The target is HsaB, the reductase subunit of a flavin-dependent monooxygenase from Actinomycetes.

Target sequence: MNAPEDQMWTIGGPVDAVAMRHTMAAFPSGVTILTTRLGERSVGMTISSFASVSICPPLLLQCVARGAGSLPAFRIGGSVAVNILARDQAHLAHRFASKVENRFEGVEFDTDDNGCPVLAGAAASVSGFIDRIYDAGDHVILLIRACVVRRDETLPLLYYAGRMHDWMDTVGSMVAS

Starting minibinder sequence: GFFTEEEFKKYLDEEDEKMLRKFAKEVVEKMKENGEEVDENSEEKAYEILREFYMIIMAQFYGFLQ

Predicted starting complex, target first:
Amino acid sequence: MNAPEDQMWTIGGPVDAVAMRHTMAAFPSGVTILTTRLGERSVGMTISSFASVSICPPLLLQCVARGAGSLPAFRIGGSVAVNILARDQAHLAHRFASKVENRFEGVEFDTDDNGCPVLAGAAASVSGFIDRIYDAGDHVILLIRACVVRRDETLPLLYYAGRMHDWMDTVGSMVAS
Amino acid sequence: GFFTEEEFKKYLDEEDEKMLRKFAKEVVEKMKENGEEVDENSEEKAYEILREFYMIIMAQFYGFLQ
């Protein structure tokens, strides 16, 4: 059995879903909840795929799986809020990724000028609208125009190696070693 | 580390530094509670690690490294 080119990825062979997720998990990231208002109903979903795109005009992107049940609520021209979770909000990340019927029950939030939920205690948030939607394999890319930004002075929720981390324990272990 | 001192100075404002120093102290207090060995360098090392991770994560959200 021949190893692939110089073993750069450590695991040879074609890129399957397991290899892809494993490799991407090496990159630490934050966690968001993307929200909108559809009629009188609040809609929200947990998304960890996020990138800033442009400063002028202010653009960001988020990637949403095509199979996500909430995806139909996010339409070109639709208003959205991106809620960047704080270090103590892993429970919200789990809740908005779950199959519970009323994700917003018991959740503290304000509404922005367009009715989108802005989650209380988030490390930061962005209110804006969906400018474009691009096909990208098994996901779509939502290009979002930022209109209002908000920020608190706290650590964002840390996602790394496939799980959410307590910063204090993770950093403490690195100091001790 | 992923960043130079000049990059930290460029992208972290005074409030960011205050926050990171506060959490560095909390890391050391958590280490003591867990029975881990601490010394006079532990807080500074914690701060250095926190600011690296903070910069990596915040670059995704604010674009200040692009």

All structures and changes in binding described here are computed predictions, not measurements.

Round 1 mutates the binder from M to F at position 19 and L to D at position 20 in helix 2, and F to D at position 61 in helix 3. M19 rests on the target's E153 and T154, L20 grazes its L155, and F61 lies against its F50 and I84. Predicted binding is greatly reduced, and the starting design remains the incumbent. No reliable bound structure emerges, though placing charged aspartates beside hydrophobic target residues is plausibly costly.

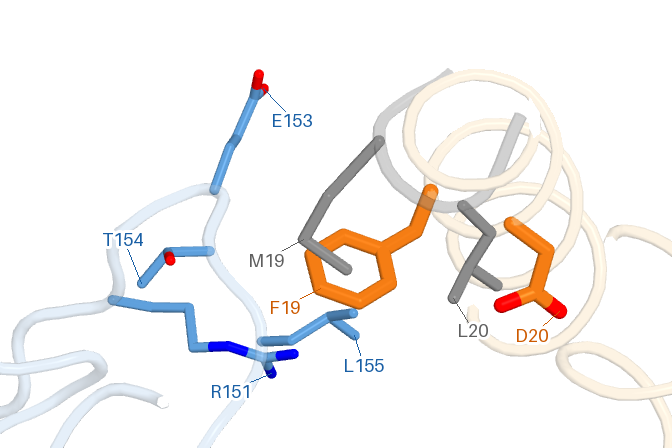
Binder positions 19 (M to F) and 20 (L to D) near target E153, T154 and L155, with old side chains gray, new ones orange and target residues blue. Only one of the repeated predictions is pictured each time, with dashes for its possible hydrogen bonds; some don't hold up in repeat predictions, and the text doesn't count them.

Round 2 changes E to K at position 15 and K to Y at position 30, both in helix 2. E15 touches the target's E153, while K30 forms salt bridges with its D166 and D169 and leans on M168. Predicted binding is improved, and both mutations join the incumbent. K15 puts a positive charge against E153, possibly relieving repulsion. Y30 trades the salt bridges for a hydrogen bond to D169 and a ring against M168 and D169. Either mutation could be responsible.

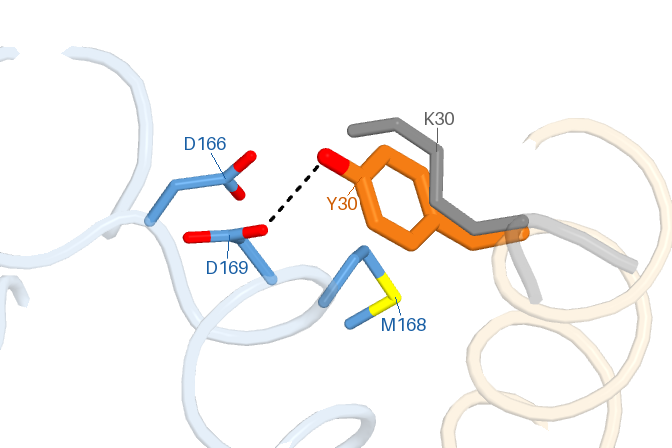
K to Y at position 30, beside target D166, M168 and D169.

Round 3 brings F to H at position 23 (helix 2), E to M at position 36 (a loop) and L to V at position 50 (helix 3). On the target, F23 contacts R87, L155 and M168, E36 brushes A176, and L50 covers W167 and V171. The trio improves predicted binding and is carried forward. H23 keeps its neighbors and adds a hydrogen bond to R87, M36 settles on G172, and V50 also reaches L155. A ring with a polar edge may suit this mixed surface, although no mutation is tested alone.

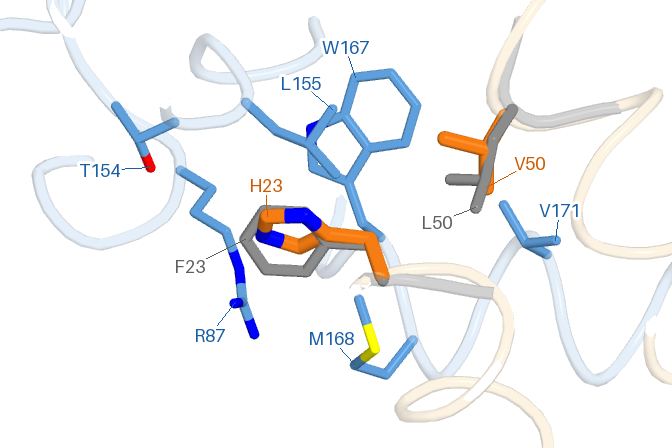
F to H at position 23 and L to V at position 50, with target R87, L155, W167 and V171.

Round 4 tries E to P at loop position 37 and I to M at position 56 in helix 3. E37 hardly reaches the target's A176, and I56 sits on its F27 and P28. Predicted binding is essentially unchanged, so the incumbent stays. P37 gains contact with A176 while M56 loses F27, effects that may be minor or may cancel.

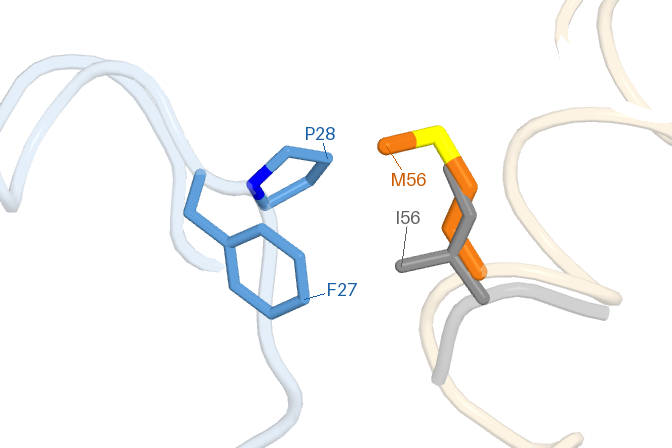
I to M at position 56, next to target F27 and P28.

In round 5, helix 3 takes Y to F at position 62 and G to K at position 63. Y62 lies against the target's R151 and hydrogen-bonds to it, whereas G63 only skims its S52 and I55. With predicted binding improved, this becomes the incumbent. F62 still touches R151 without the bond, and K63 hydrogen-bonds to S52 and rests on I55. Lysine may help by covering surface that glycine leaves bare and by favoring the helix, but the two mutations cannot be separated.

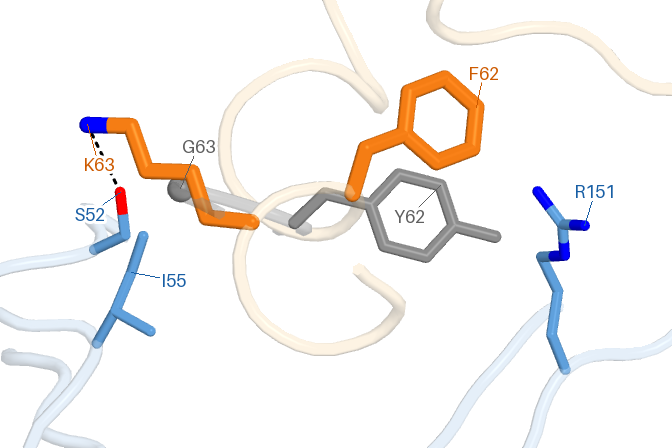
Y to F at position 62 and G to K at position 63, with target S52, I55 and R151.

Round 6 substitutes H to V at position 23 and V to Y at position 27, in helix 2. H23 bonds to the target's R87 and touches L155, and V27 nestles against its M168 and V171. The pair sharply reduces predicted binding and is dropped. The complex cannot be modelled with confidence, but valine cannot make histidine's hydrogen bond, and tyrosine may crowd the target's helix.

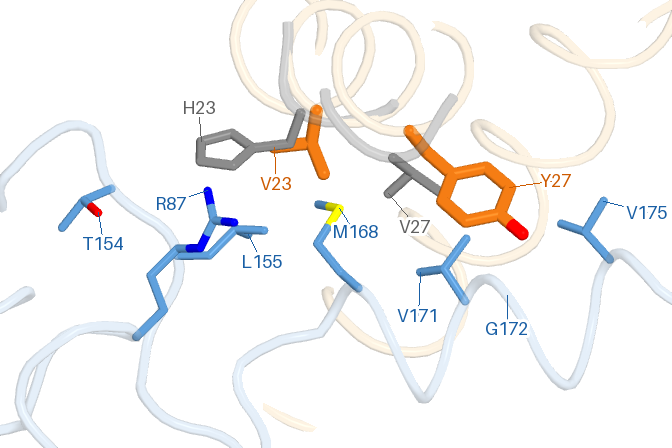
H to V at position 23 and V to Y at position 27, near target R87, L155, M168 and V171.

Round 7 alters helix 3 with F to R at position 53 and F to Y at position 64. F53 contacts the target's P28, W167 and M174, and F64 its S52, P58, L59 and L60. Predicted binding is heavily reduced, and neither is kept. R53 loses P28 and brings charge into a nonpolar patch, a likely penalty. Y64 exchanges the target's L60 for S54 and hydrogen-bonds to its L59 backbone.

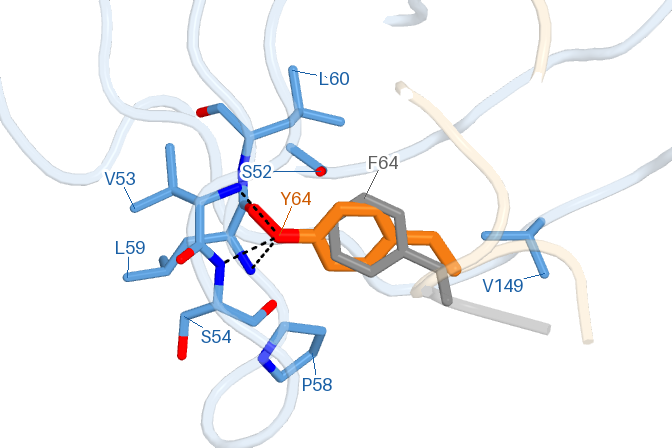
F to Y at position 64, among target S52, S54, P58, L59 and L60.

Round 8 pairs H to I at position 23 with F to Y at position 61. H23 is bonded to the target's R87, and F61 now fills a pocket lined by its F50, I84, A124, V126, V149 and R151. The incumbent holds, as predicted binding is much reduced. I23 touches only L155. Y61 keeps the pocket contacts and bonds to the target's R150 backbone, which may not repay the loss of R87 or the cost of burying a hydroxyl.

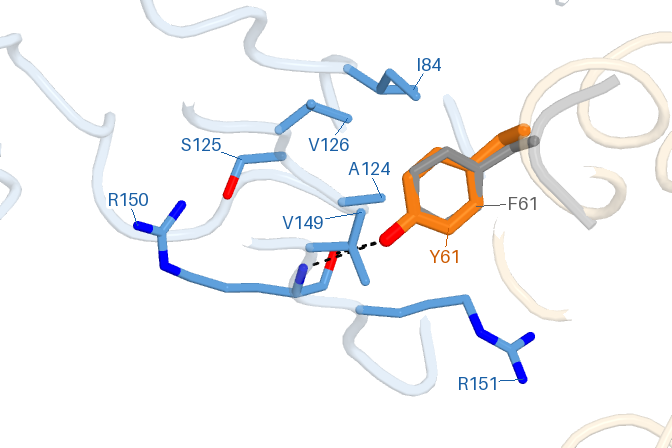
F to Y at position 61, with target I84, A124, V126, V149, R150 and R151.

Round 9 combines Y to I at position 30, M to A at position 58 in helix 3, and F to Y at position 61. Y30 engages the target's M168 and D169, M58 its P156, and F61 the pocket. Predicted binding is strongly reduced, and the set is discarded. I30 loses D169, A58 scarcely reaches P156, and Y61 meets only the target's F50, bonding to its backbone. Thinner packing at all three sites probably contributes.

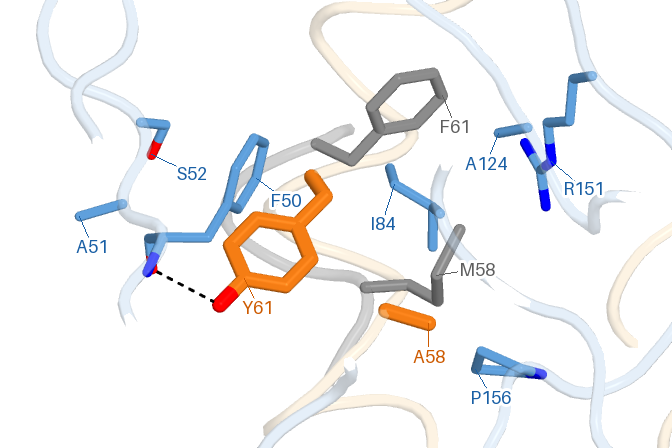
M to A at position 58 and F to Y at position 61, near target F50, I84 and P156.

Round 10 introduces K to R at position 15, Q to E at position 60 in helix 3, and F to H at position 61. K15 touches the target's E153, Q60 touches its A51 and bonds to the S52 backbone, and F61 occupies the pocket. These leave predicted binding greatly reduced and are not adopted. R15 drifts from E153, E60 loses A51, and H61 packs only against the target's F50, although both E60 and H61 bond to S52 through their backbones. Histidine may be too polar for the pocket.

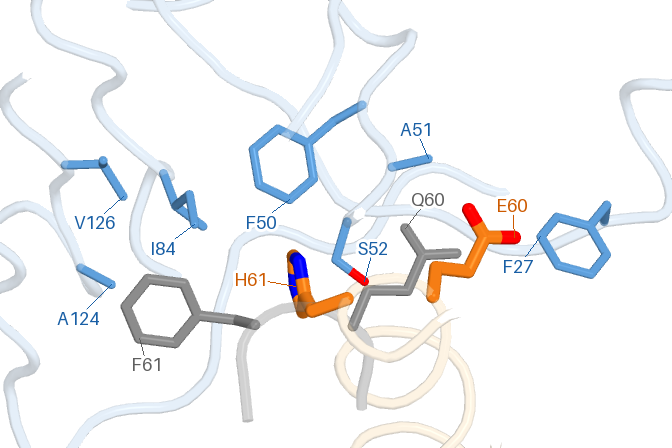
Q to E at position 60 and F to H at position 61, with target F50, A51, S52 and I84.

Round 11 makes V to L at position 27 and K to R at position 63. V27 sits on the target's M168 and V171, and K63 meets its S52 and I55. Predicted binding is steeply reduced, so the incumbent stands. L27 adds the target's G172 and R63 bonds to the S52 backbone, but the binder's H23 loses its bond to R87. The larger side chains may nudge the binder out of position.

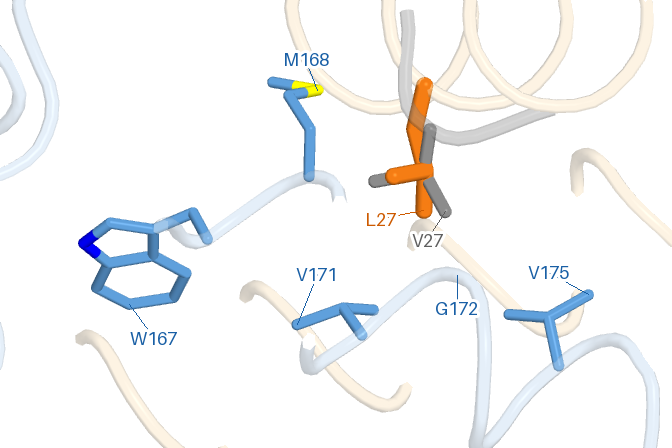
V to L at position 27, beside target M168, V171 and G172.

Round 12 tests V to I at position 27, Y to K at position 30, and K to E at position 45 in helix 3. On the target, V27 touches M168 and V171, Y30 holds M168 and D169, and K45 leans on V175. All are rejected, with predicted binding much reduced. I27 and E45 keep the same partners, while K30 retains only M168 and the binder's M36 leaves G172. Losing the tyrosine is one plausible cause.

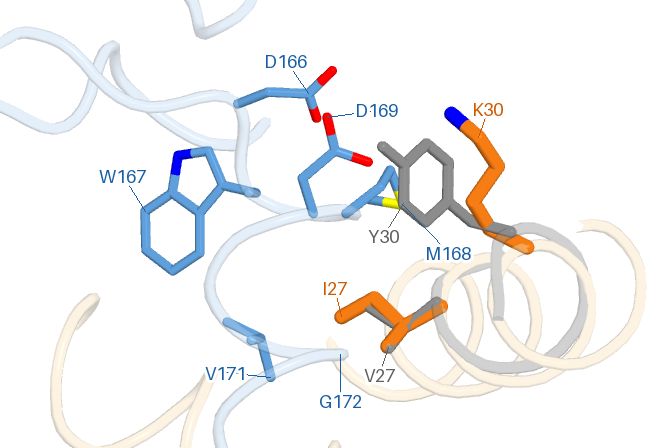
V to I at position 27 and Y to K at position 30, with target M168, D169 and V171.

Round 13 changes I to F at position 49 and K to H at position 63, both in helix 3. I49 contacts the target's V171 and M174, and K63 its S52 and I55. Predicted binding is reduced, leaving the incumbent in place. F49 additionally reaches V175, but H63 makes no bond to S52, which may outweigh the extra packing.

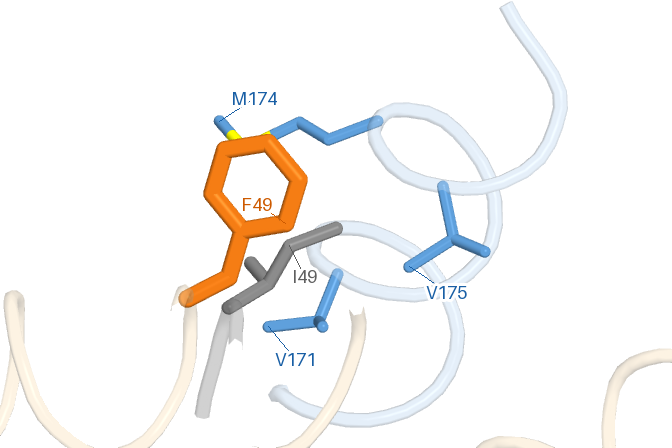
I to F at position 49, against target V171, M174 and V175.

Round 14 places I to Q at position 49, Y to L at position 54 and L to R at position 65 in helix 3. I49 meets the target's V171 and M174, Y54 its L155 and P156, and L65 its V149 and R151. Predicted binding is severely reduced, and none is retained. Q49 and L54 keep their partners, though glutamine is a polar match for nonpolar neighbors. R65 makes no lasting contact, perhaps repelled by R151.

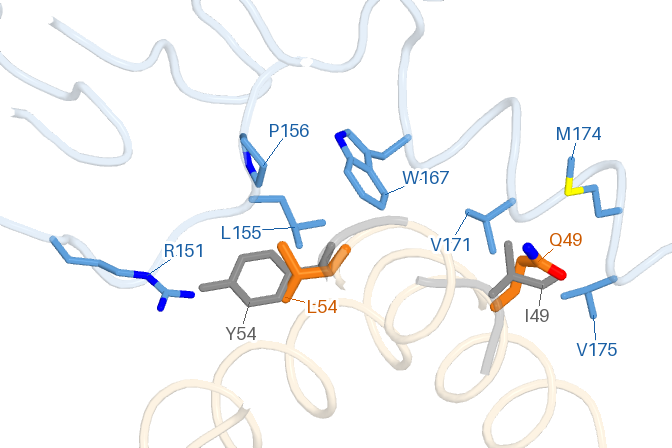
I to Q at position 49 and Y to L at position 54, near target L155, P156, V171 and M174.

Round 15 applies V to I at position 27, Y to R at position 30 and E to Y at position 37. V27 touches the target's M168 and V171, Y30 its M168 and D169, and E37 just grazes A176. The combination reduces predicted binding and is set aside. I27 keeps its contacts, Y37 finds no stable partner, and R30 forms salt bridges with D166 and D169. Charge pairing may be worth less here than tyrosine's ring, or isoleucine may fit poorly.

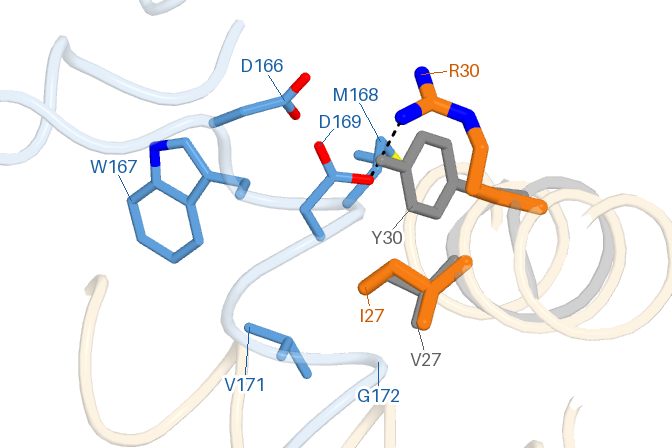
V to I at position 27 and Y to R at position 30, with target D166, M168, D169 and V171.

Round 16 swaps F to W at position 64 and L to V at position 65. F64 contacts the target's S52, P58, L59 and L60, and L65 its V149 and R151. Predicted binding is about the same, and the incumbent is retained. W64 gives up P58 but gains the target's F50, V126 and a bond to the S54 backbone, while V65 loses R151. Gains and losses may balance.

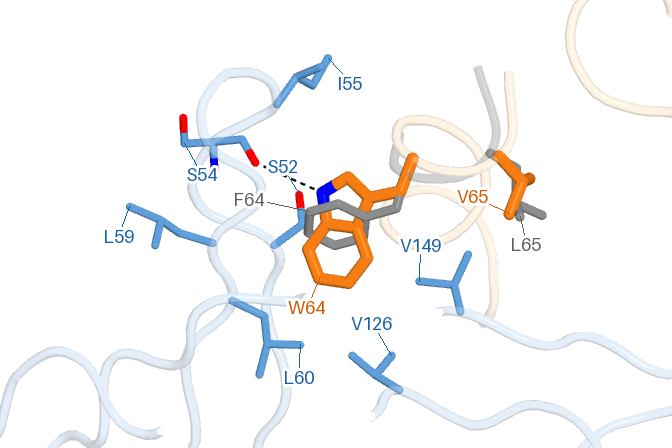
F to W at position 64 and L to V at position 65, with target S54, L59, L60, V126 and V149.

The best design carries the mutations from rounds 2, 3 and 5. Its interface is modelled confidently, and its predicted binding is greatly improved over the start.

Final sequence: GFFTEEEFKKYLDEKDEKMLRKHAKEVVEYMKENGMEVDENSEEKAYEIVREFYMIIMAQFFKFLQ

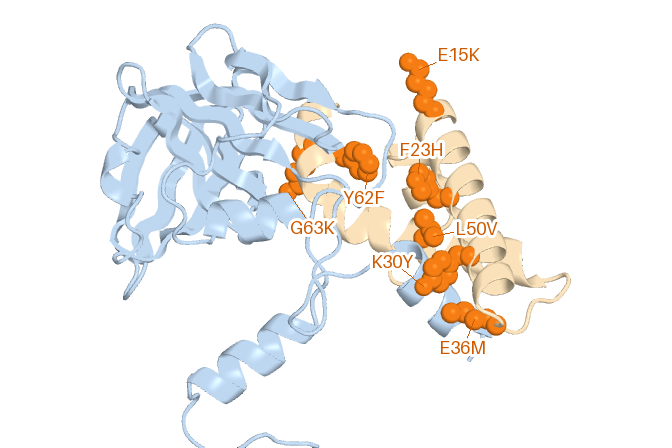
The final complex, with the target pale blue, the binder pale orange and side chains that differ from the start as orange spheres.

The predictions favor a mostly hydrophobic helix 3, with phenylalanine at binder position 61 in the pocket around the target's F50, I84 and V126. The binder's I49, V50, F53 and I57 cover the target's W167, V171, M174 and nearby loops. Position 64 accepts phenylalanine or, alongside valine at 65, tryptophan, and lysine at 63 reaches the target's S52 and I55.

On helix 2, they favor histidine at 23 facing the target's R87, a small valine at 27 against its M168 and V171, and tyrosine at 30 bonded to its D169. Around the edge, the binder's K15 faces the target's E153, D13 and D16 pair with its R151, and E26 with its R87.

Because mutations come in groups, the warnings are inferences. The predictions argue against polar or charged replacements at binder positions 49, 53, 61 and 65, anything larger than valine at 27, and aliphatic residues at 23. An added hydrogen bond or salt bridge does not by itself ensure better predicted binding.